# Shaping an antibody Fv against a Roadblock/LAMTOR2 domain protein

The target was a Roadblock/LAMTOR2 domain-containing protein from Deinococcus, with this sequence: MIGPLLEVRGIRHAALLDADGHVVTSAGIGADQAAQLGVLVASARAVIASLRSATGASAWTELMLDVAGGPLLLTPHGDQVLLAAFDDVSSLGRVRFAVRRLLGKA

The starting binder was an antibody Fv: VH: QVQLQESGPGLVKPSQTLSLTCSFSGFSLTNPFYAVGWIRQPSGKGLEWLAHIKYDDKAHYNPSLKSRLTISKDTSKNQVSLKITSVTAADTAVYFCARINFSYNNLDSWGQGTLVTVSS VL: DIQMTQSTSSLSASVGDRVTITCRASQSTLEPFNWYQQKPGKAVKLLIYWDDRLQSGVPSRFSGSGSGTDYTLTISSLQQEDFATYFCQQEYKNSWTFGQGTKLEIK

The predicted pose of the binder on its target:
């Protein structure tokens, strides 16, 4: 359940995407908009896989995208990815903490 | 080195306006990751957040006191001011200013505090 | 609004003791707990942030822990300089709320 992320000041919406890029659940956005995030996350997974192969890294912990429409934080959770869209890069630390607490991470 | 220092009148009569100034160094309110807030503590009691102000002049106030509070800043002077109108004995307290660090969402540096007594 | 409750207002202990101070939030949120130390006549000092991380310059005998609504500050072996008042704190939706404080006194 990702609904609690909407109570975090600065988070606009969030989505949980499965390994196939399908929306498992979303908060703060409609189904069509959430599906578009699946395409973005699928592209991010491909880039991450390539970088892990090139560097020999065994895992990844997060990806932050600072883009014109506002920053996005992507966090892996098993085979799923949690995407949080938020207001400003100055909120990154607080958003990171909230996501990690929601997912039961340290 | 981050330092904050409060200044105020010491003694204020009931119904008057209490004016406080926080002067700080080692950081700037041009930086969106910082804000300055005011916290007070009546003698022998806990801490009560009053207000804070961000780089863009957006201010946030304790809802229970909002009608009496005004916070403002002068970025070029590294100063933040707080005014409390219509004071009563309940406003007698030590007043602190502190830096909010939005990266960690905490109050990571505090002034020494200044005592303000409201007495006729 | 989140209320922060420190059920113990005063606690007596001796140098060398292990001490635990507790704090309860009125509801669970995704915002971190912070802990602060106050000594008479001194600036308030941040000790612990993000539930369990030590602020720079804070001795390793201090630690934070907790989950949900229940959080603790632990001092593993009390020193003379640790006798002070300790406050927990959380920000939620622009409201910065402190517990009422726990005064740690010499036994």
């Amino acid at each position: 359940m990702i609904g609690p992320l909407l109570e975090v000041r600065g988070i606009r919406h969030a989505a949980l995407l499965d390994a196939d890029g399908h929306v498992v659940t979303s908060a703060g956005i409609g189904a069509d908009q959430a599906a578009q995030l699946g395409v973005l996350v699928a592209s991010a997974r491909a880039v991450i896989a390539s970088l892990r192969s090139a560097t020999g890294a065994s895992a990844w912990t997060e990806l932050m995208l600072d883009v014109a429409g506002g920053p996005l934080l992507l966090t892996p959770h098993g085979d799923q990815v949690l995407l949080a869209a938020f207001d400003d890069v100055s909120s990154l630390g607080r958003v990171r903490f909230a996501v990690r607490r929601l997912l039961g991470k340290a | 080195q981050v330092q904050l220092q409060e200044s105020g009148p010491g003694l204020v009569k009931p119904s008057q306006t209490l004016s406080l100034t926080c002067s700080f160094s080692g950081f700037s309110l041009t930086n969106p990751f910082y804000a300055v807030g005011w916290i007070r503590q009546p003698s022998g009691k806990g801490l009560e957040w009053l207000a804070h102000i961000k780089y863009d002049d957006k201010a946030h106030y304790n809802p229970s006191l909002k009608s009496r509070l005004t916070i403002s800043k002068d970025t070029s002077k590294n100063q933040v001011s707080l005014k409390i109108t219509s004071v009563t004995a309940a406003d007698t307290a030590v007043y602190f200013c502190a830096r909010i660090n939005f990266s960690y969402n905490n109050l990571d540096s505090w002034g020494q505090g200044t005592l303000v007594t409201v007495s006729s | 609004d989140i209320q922060m409750t420190q059920s113990t207002s005063s606690l007596s202990a001796s140098v060398g003791d292990r001490v635990t101070i507790t704090c309860r939030a009125s509801q669970s949120t995704l915002e971190p707990f912070n802990w602060y130390q106050q000594k008479p006549g001194k600036a308030v000092k941040l000790l612990i942030y993000w539930d369990d991380r030590l602020q720079s310059g804070v001795p390793s005998r201090f630690s934070g822990s907790g989950s949900g609504t229940d959080y603790t500050l632990t001092i593993s072996s009390l020193q003379q300089e640790d006798f002070a008042t300790y406050f927990c704190q959380q920000e939620y939706k622009n409201s910065w709320t402190f517990g009422q404080g726990t005064k740690l006194e010499i036994k």

Binder residues carry the prefix HC (heavy chain) or LC (light chain) and are numbered sequentially along each chain. All structures were predicted, and each effect came from comparing computed interfaces, so nothing was measured.

The site centred on a helical stretch of the target from Val89 to Arg101, with Glu7, Val8 and Arg9 alongside. It mixed many arginines with nonpolar surfaces such as Val89 and Phe97. Each candidate was built on the best design so far, called the reference, and compared with it.

## 1. LC D51K

LC Asp51, in CDR-L2, lay against target Phe97 and formed a salt bridge with Arg101. The predicted affinity of the D51K variant, set against the reference, came out even.

The lysine found no steady partner and the pose shifted. HC Phe33 reached target Met64 and Leu92, and HC Lys54 paired with target Asp88, gains that may have offset the lost light-chain contacts.

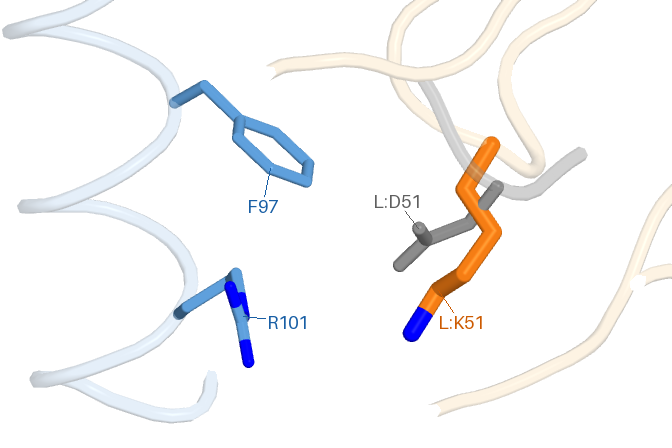
LC D51K, with the old side chain in gray, the new one in orange, and target Phe97 and Arg101 in blue. Each close-up shows one of several predicted models, with close polar atoms joined by dashes; the text follows the consensus of the predictions, so the two can differ.

## 2. HC P32N

HC Pro32, in CDR-H1, only grazed target Ser90. With P32N, the Fv was predicted to be a poorer binder than the reference.

The asparagine gained a backbone hydrogen bond to target Ser90, and HC Asn105 gained a hydrogen bond to target Arg9, so the contacts did not explain the decline. Proline's rigidity may have helped to shape the loop.

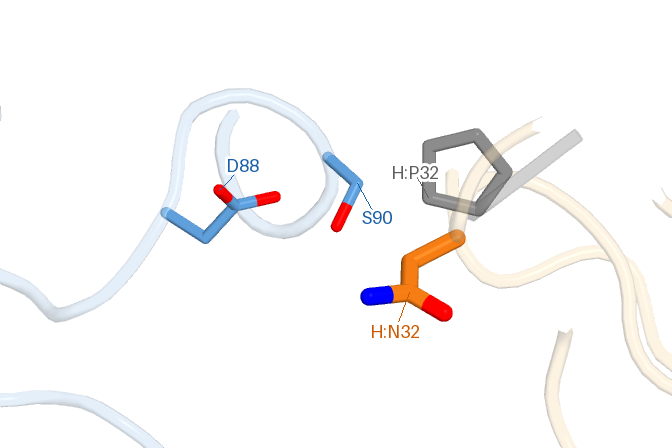
HC P32N beside target Asp88 and Ser90.

## 3. LC F33E

LC Phe33, in CDR-L1, made only marginal contact with target Arg101. For modelled binding to the target, F33E was detrimental.

The glutamate made no lasting target contact, despite the basic surface nearby. The phenyl ring may have supported the binder's own loops, a job poorly suited to a charged group.

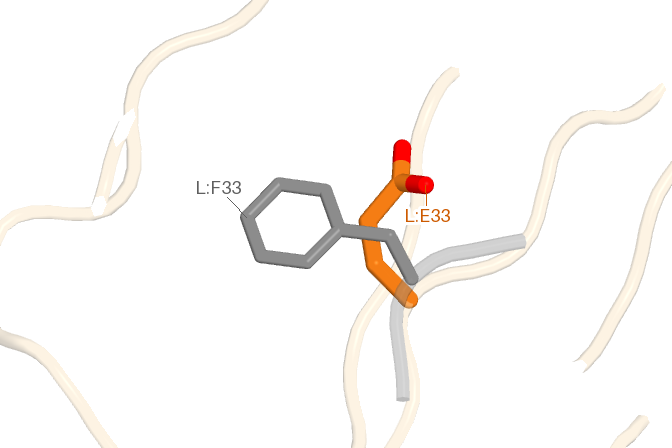
LC F33E, with no target residue near enough to be drawn.

## 4. HC F33Y + HC F102N

HC Phe33, in CDR-H1, rested on target Val89 and Ser90, while HC Phe102, in CDR-H3, brushed target Ser90 and Arg94. Swapping in F33Y + F102N was predicted to leave an equally good binder.

The tyrosine kept only target Ser90, and the asparagine hydrogen-bonded to target Arg9 and Ser90. Further hydrogen bonds appeared nearby, but the light chain lost some packing on target Arg94 and Phe97. These changes may have cancelled, although neither substitution was tested alone.

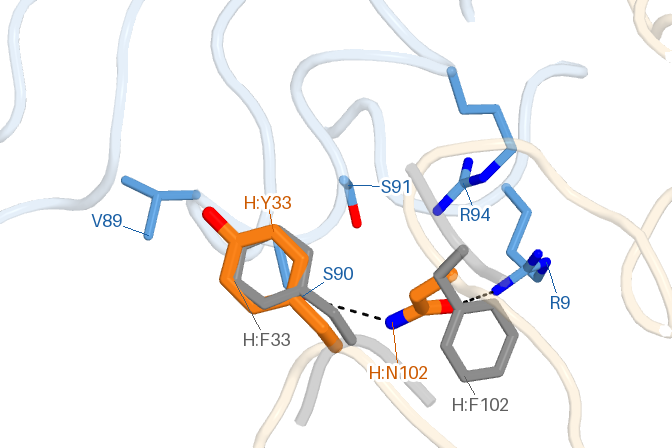
HC F33Y + HC F102N with target Arg9, Val89, Ser90, Ser91 and Arg94.

## 5. HC N105W + LC Q90A

HC Asn105, in CDR-H3, leaned on target Arg94, and LC Gln90, in CDR-L3, scarcely reached target Arg101. When N105W + Q90A was examined, predicted binding was greatly diminished.

The Fv could no longer be placed reliably on the target. Tryptophan may have been too bulky, or removing the glutamine may have unsettled CDR-L3, but the two effects could not be separated.

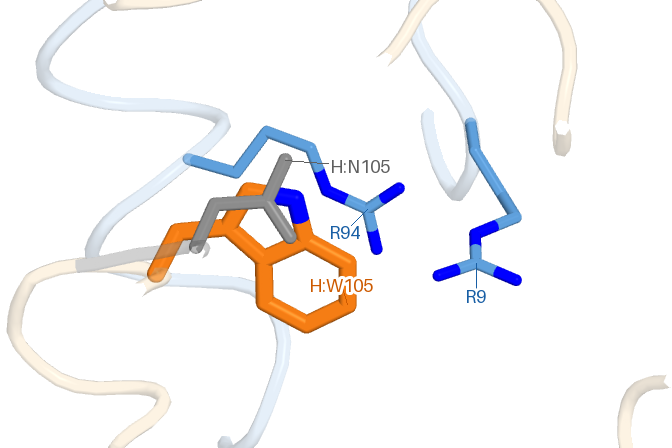
HC N105W near target Arg9 and Arg94.

## 6. HC F33Q

This candidate removed the HC Phe33 ring that sat on target Val89 and Ser90. With F33Q, the modelled complex stayed about as stable as before.

The glutamine held no steady contact, but CDR-H3 gained contacts with target Arg9, Ser90 and Arg94. The ring seemed dispensable in this pose, perhaps because the neighbouring loop compensated.

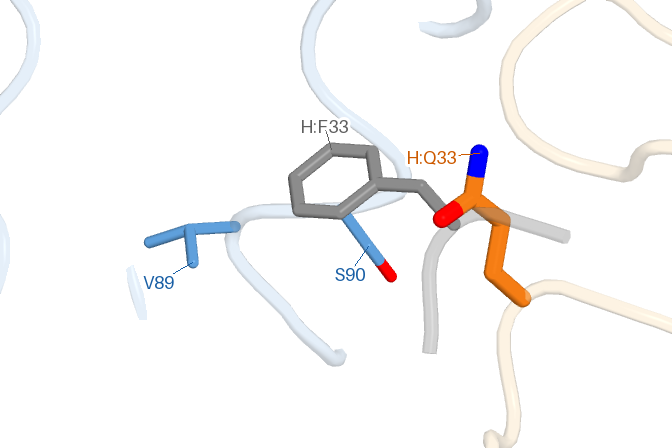
HC F33Q with target Val89 and Ser90.

## 7. LC L30V

LC Leu30, in CDR-L1, nestled among target Pro4, Leu5, Val8, Ala98, Arg101 and Leu102. The predicted affinity of the L30V variant came out ahead, and it replaced the starting design as the reference.

The valine touched only target Val8, and the pose shifted. CDR-L1 gave up backbone hydrogen bonds to target Arg101, while HC Pro32 settled on target Val89 and HC Phe33 reached target Met64 and Leu92. The shorter side chain probably let the whole Fv sit more favorably, which showed why a residue's own contacts can be a poor guide to its value.

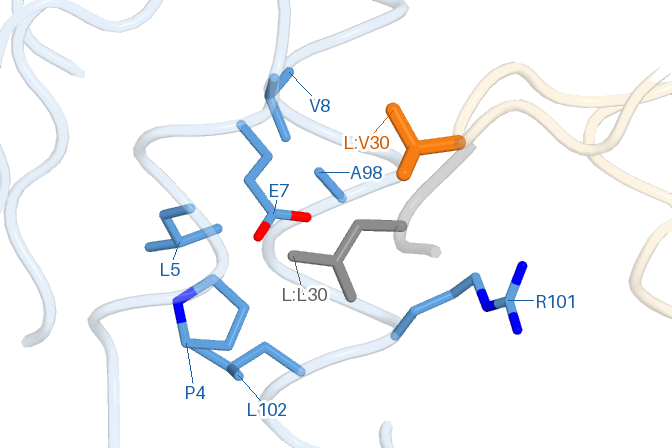
LC L30V among target Pro4, Leu5, Glu7, Val8, Ala98, Arg101 and Leu102.

## 8. LC D51Y

In the new reference, LC Asp51 still lay against target Phe97 but lacked its salt bridge. D51Y gave what was expected to be a much poorer binder.

No dependable binding arrangement emerged. Lysine had been tolerated here in the starting design, so the rigid bulk of tyrosine seemed a likelier cause than the lost charge, though the two backgrounds differed.

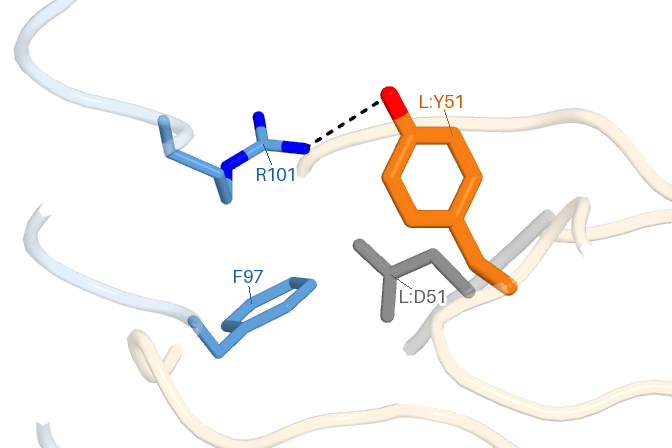
LC D51Y beside target Phe97 and Arg101.

## 9. LC W50F

LC Trp50, in CDR-L2, spread across target Arg96, Phe97 and Arg100. For predicted binding, W50F was neutral, and tryptophan was kept.

The phenylalanine covered target Gly93, Arg96 and Phe97. Flat rings pack well against both aromatic and arginine side chains, and the smaller ring apparently sufficed.

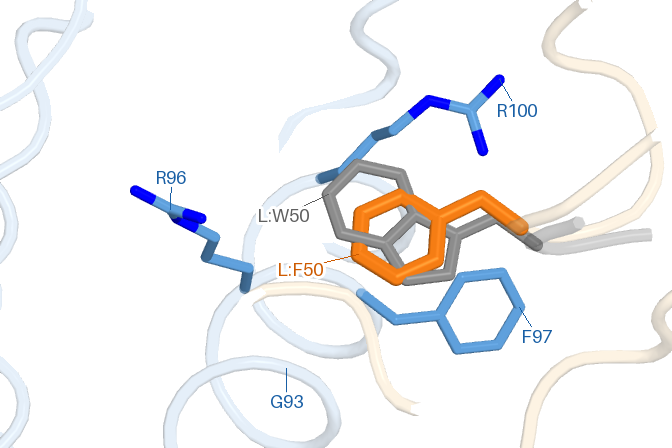
LC W50F against target Gly93, Arg96, Phe97 and Arg100.

## 10. LC K93E

LC Lys93, in CDR-L3, lay alongside target Arg9. Swapping in K93E left the Fv an equally good binder in the prediction.

The glutamate hardly met target Arg9, and LC Glu31 lost its salt bridge to that arginine. Any benefit from reversing the charge may have been cancelled by this loss.

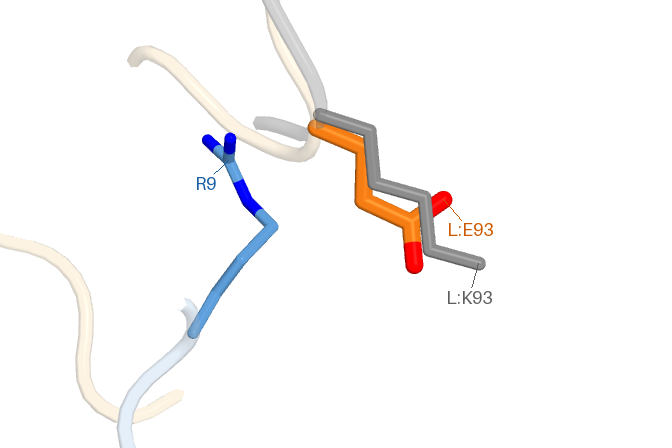
LC K93E next to target Arg9.

## 11. HC S103D

HC Ser103, in CDR-H3, made a backbone hydrogen bond to target Arg96. Here S103D was examined, and computed binding was sharply diminished by it.

The aspartate kept that bond and added a salt bridge to the same arginine, but HC Tyr104 lost its packing there. That loss, or the cost of stripping water from a carboxylate, may have outweighed the ion pair. The contacts alone did not account for so large a drop.

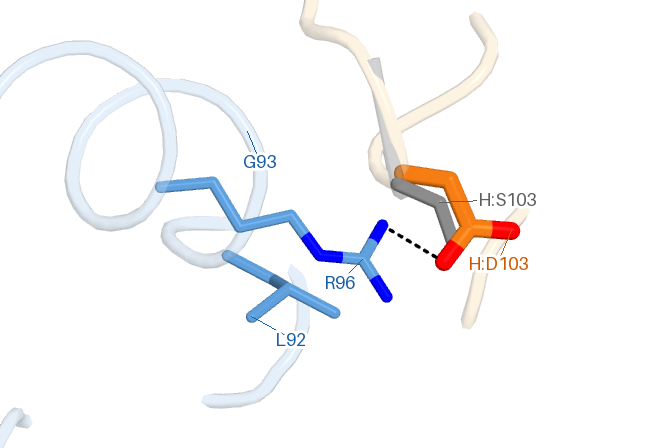
HC S103D with target Leu92, Gly93 and Arg96.

## 12. HC F33M + LC K93D

HC Phe33 now covered target Met64, Val89 and Leu92, while LC Lys93 touched target Arg9. With F33M + K93D, the predicted complex held together about as well as before.

The methionine retained target Val89 and Leu92, and the aspartate rested against target Arg9 without a salt bridge. A flexible hydrophobic chain appeared able to stand in for the ring, although the pairing could have hidden opposing effects.

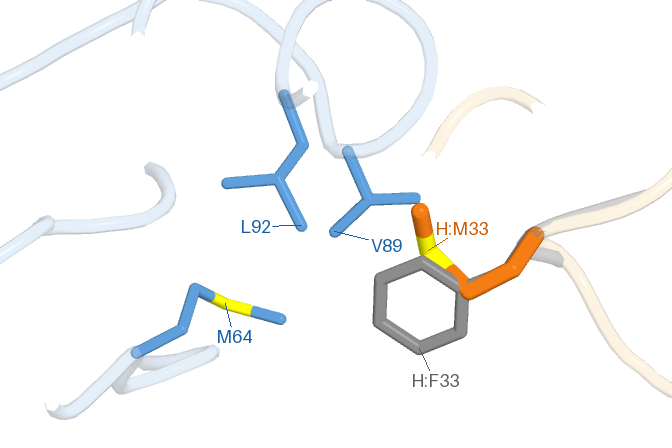
HC F33M with target Met64, Val89 and Leu92.

## 13. HC K54Q

HC Lys54, in CDR-H2, formed a salt bridge with target Asp88. Set against the reference, the K54Q variant came out behind in predicted affinity.

The glutamine merely skimmed target Asp88 and Ser90, and HC Pro32 lost its contact with target Val89. Since glutamine is also long and polar, the missing positive charge was the likely cause.

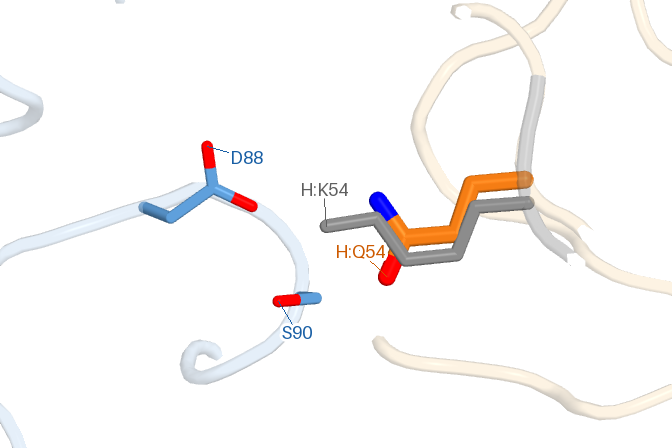
HC K54Q near target Asp88 and Ser90.

## 14. HC P32R

HC Pro32 sat against target Val89. With P32R, the Fv was predicted to be a better binder, and this candidate, which also carried LC L30V, became the reference.

The arginine preserved the contact with target Val89 and formed a salt bridge with Asp66, on a target strand. Asparagine had fared worse here in the earlier pose, so the gain probably came from arginine's reach and charge more than from removing proline.

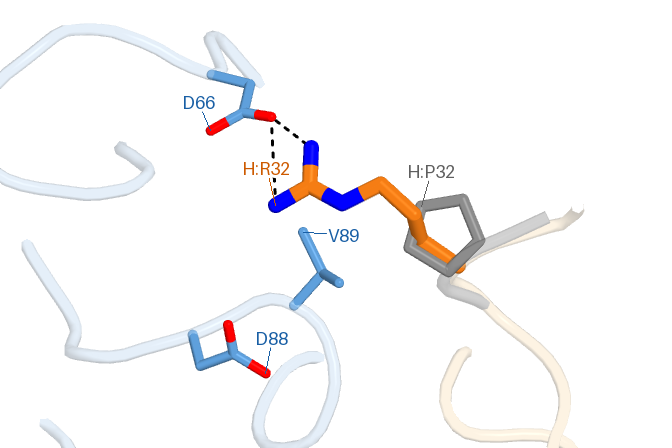
HC P32R with target Asp66, Asp88 and Val89.

## 15. HC K54W

HC Lys54 still paired with target Asp88 and now also touched Ser90. For modelled binding, K54W was severely detrimental.

The pose was too uncertain for contacts to be read. As with glutamine, the charge was gone, and the bulky indole may have added crowding.

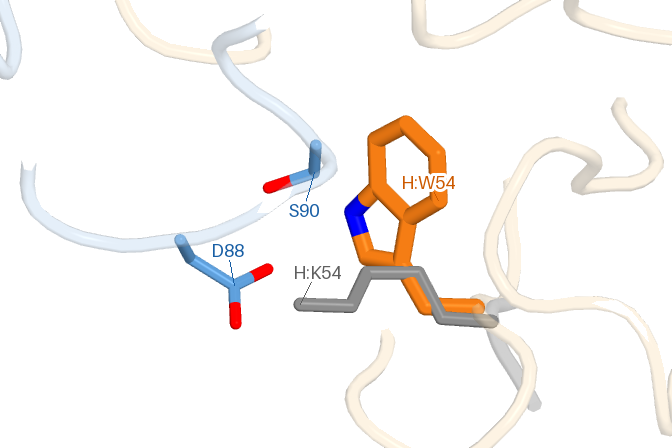
HC K54W laid onto the earlier design's pose, with target Asp88 and Ser90.

## 16. LC E31D + LC R53V

LC Glu31, in CDR-L1, formed salt bridges with target Arg9 and Arg94. LC Arg53, in CDR-L2, hydrogen-bonded to the backbone of target Ala106 and sat near the like charge of Arg100. Swapping in E31D + R53V was predicted to make a stronger binder, and both were carried forward.

The aspartate only brushed target Arg94 and Phe97, and the valine scarcely met target Arg100. LC Trp50 gained a hydrogen bond to the backbone of target Gly93. Relief of charge repulsion may have outweighed the lost salt bridges, but neither substitution could be credited alone.

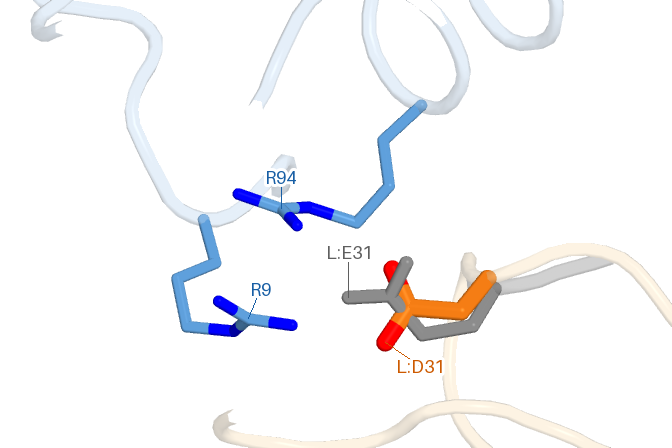
LC E31D beside target Arg9 and Arg94.

## The resulting design

The best design combined HC P32R + LC L30V + LC E31D + LC R53V. Its interface was modelled with confidence, and it was predicted to bind far better than the starting Fv.

Its sequence was: VH: QVQLQESGPGLVKPSQTLSLTCSFSGFSLTNRFYAVGWIRQPSGKGLEWLAHIKYDDKAHYNPSLKSRLTISKDTSKNQVSLKITSVTAADTAVYFCARINFSYNNLDSWGQGTLVTVSS VL: DIQMTQSTSSLSASVGDRVTITCRASQSTVDPFNWYQQKPGKAVKLLIYWDDVLQSGVPSRFSGSGSGTDYTLTISSLQQEDFATYFCQQEYKNSWTFGQGTKLEIK

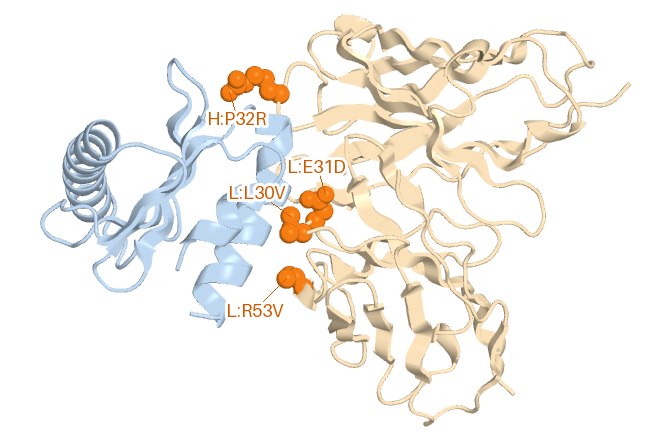
The whole final complex, with the target in pale blue, the binder in pale orange and the side chains that differ from the start as orange spheres.

## What this target wanted from a binder

The predictions favored long, positive side chains at HC 32 and HC 54, facing target Asp66 and Asp88. Beside them, HC Phe33 covered target Met64, Val89 and Leu92, though this position tolerated change. CDR-H3 lay along the target helix, with HC Phe102 and HC Ser103 making backbone hydrogen bonds to target Gly93 and Arg96, and HC Tyr104 resting on that arginine.

On the light chain, they favored a small hydrophobic residue at LC 30 near target Val8, and accepted either tryptophan or phenylalanine at LC 50 over target Arg96 and Phe97. LC Pro32 and LC Asp51 also bordered target Phe97. Acidic side chains answered the arginines, with LC Asp52 pairing with target Arg100 and LC Glu91 with target Arg9 and Arg94. A shorter acid at LC 31 together with an uncharged residue at LC 53 was preferred, while charge at LC 93 mattered little.

The predictions argued against losing the charge at HC 54, a bulky ring at LC 51, asparagine at HC 32, the pair HC N105W + LC Q90A, and acids at HC 103 or LC 33. Even on this arginine-rich surface, adding an acidic residue was not enough to improve predicted binding.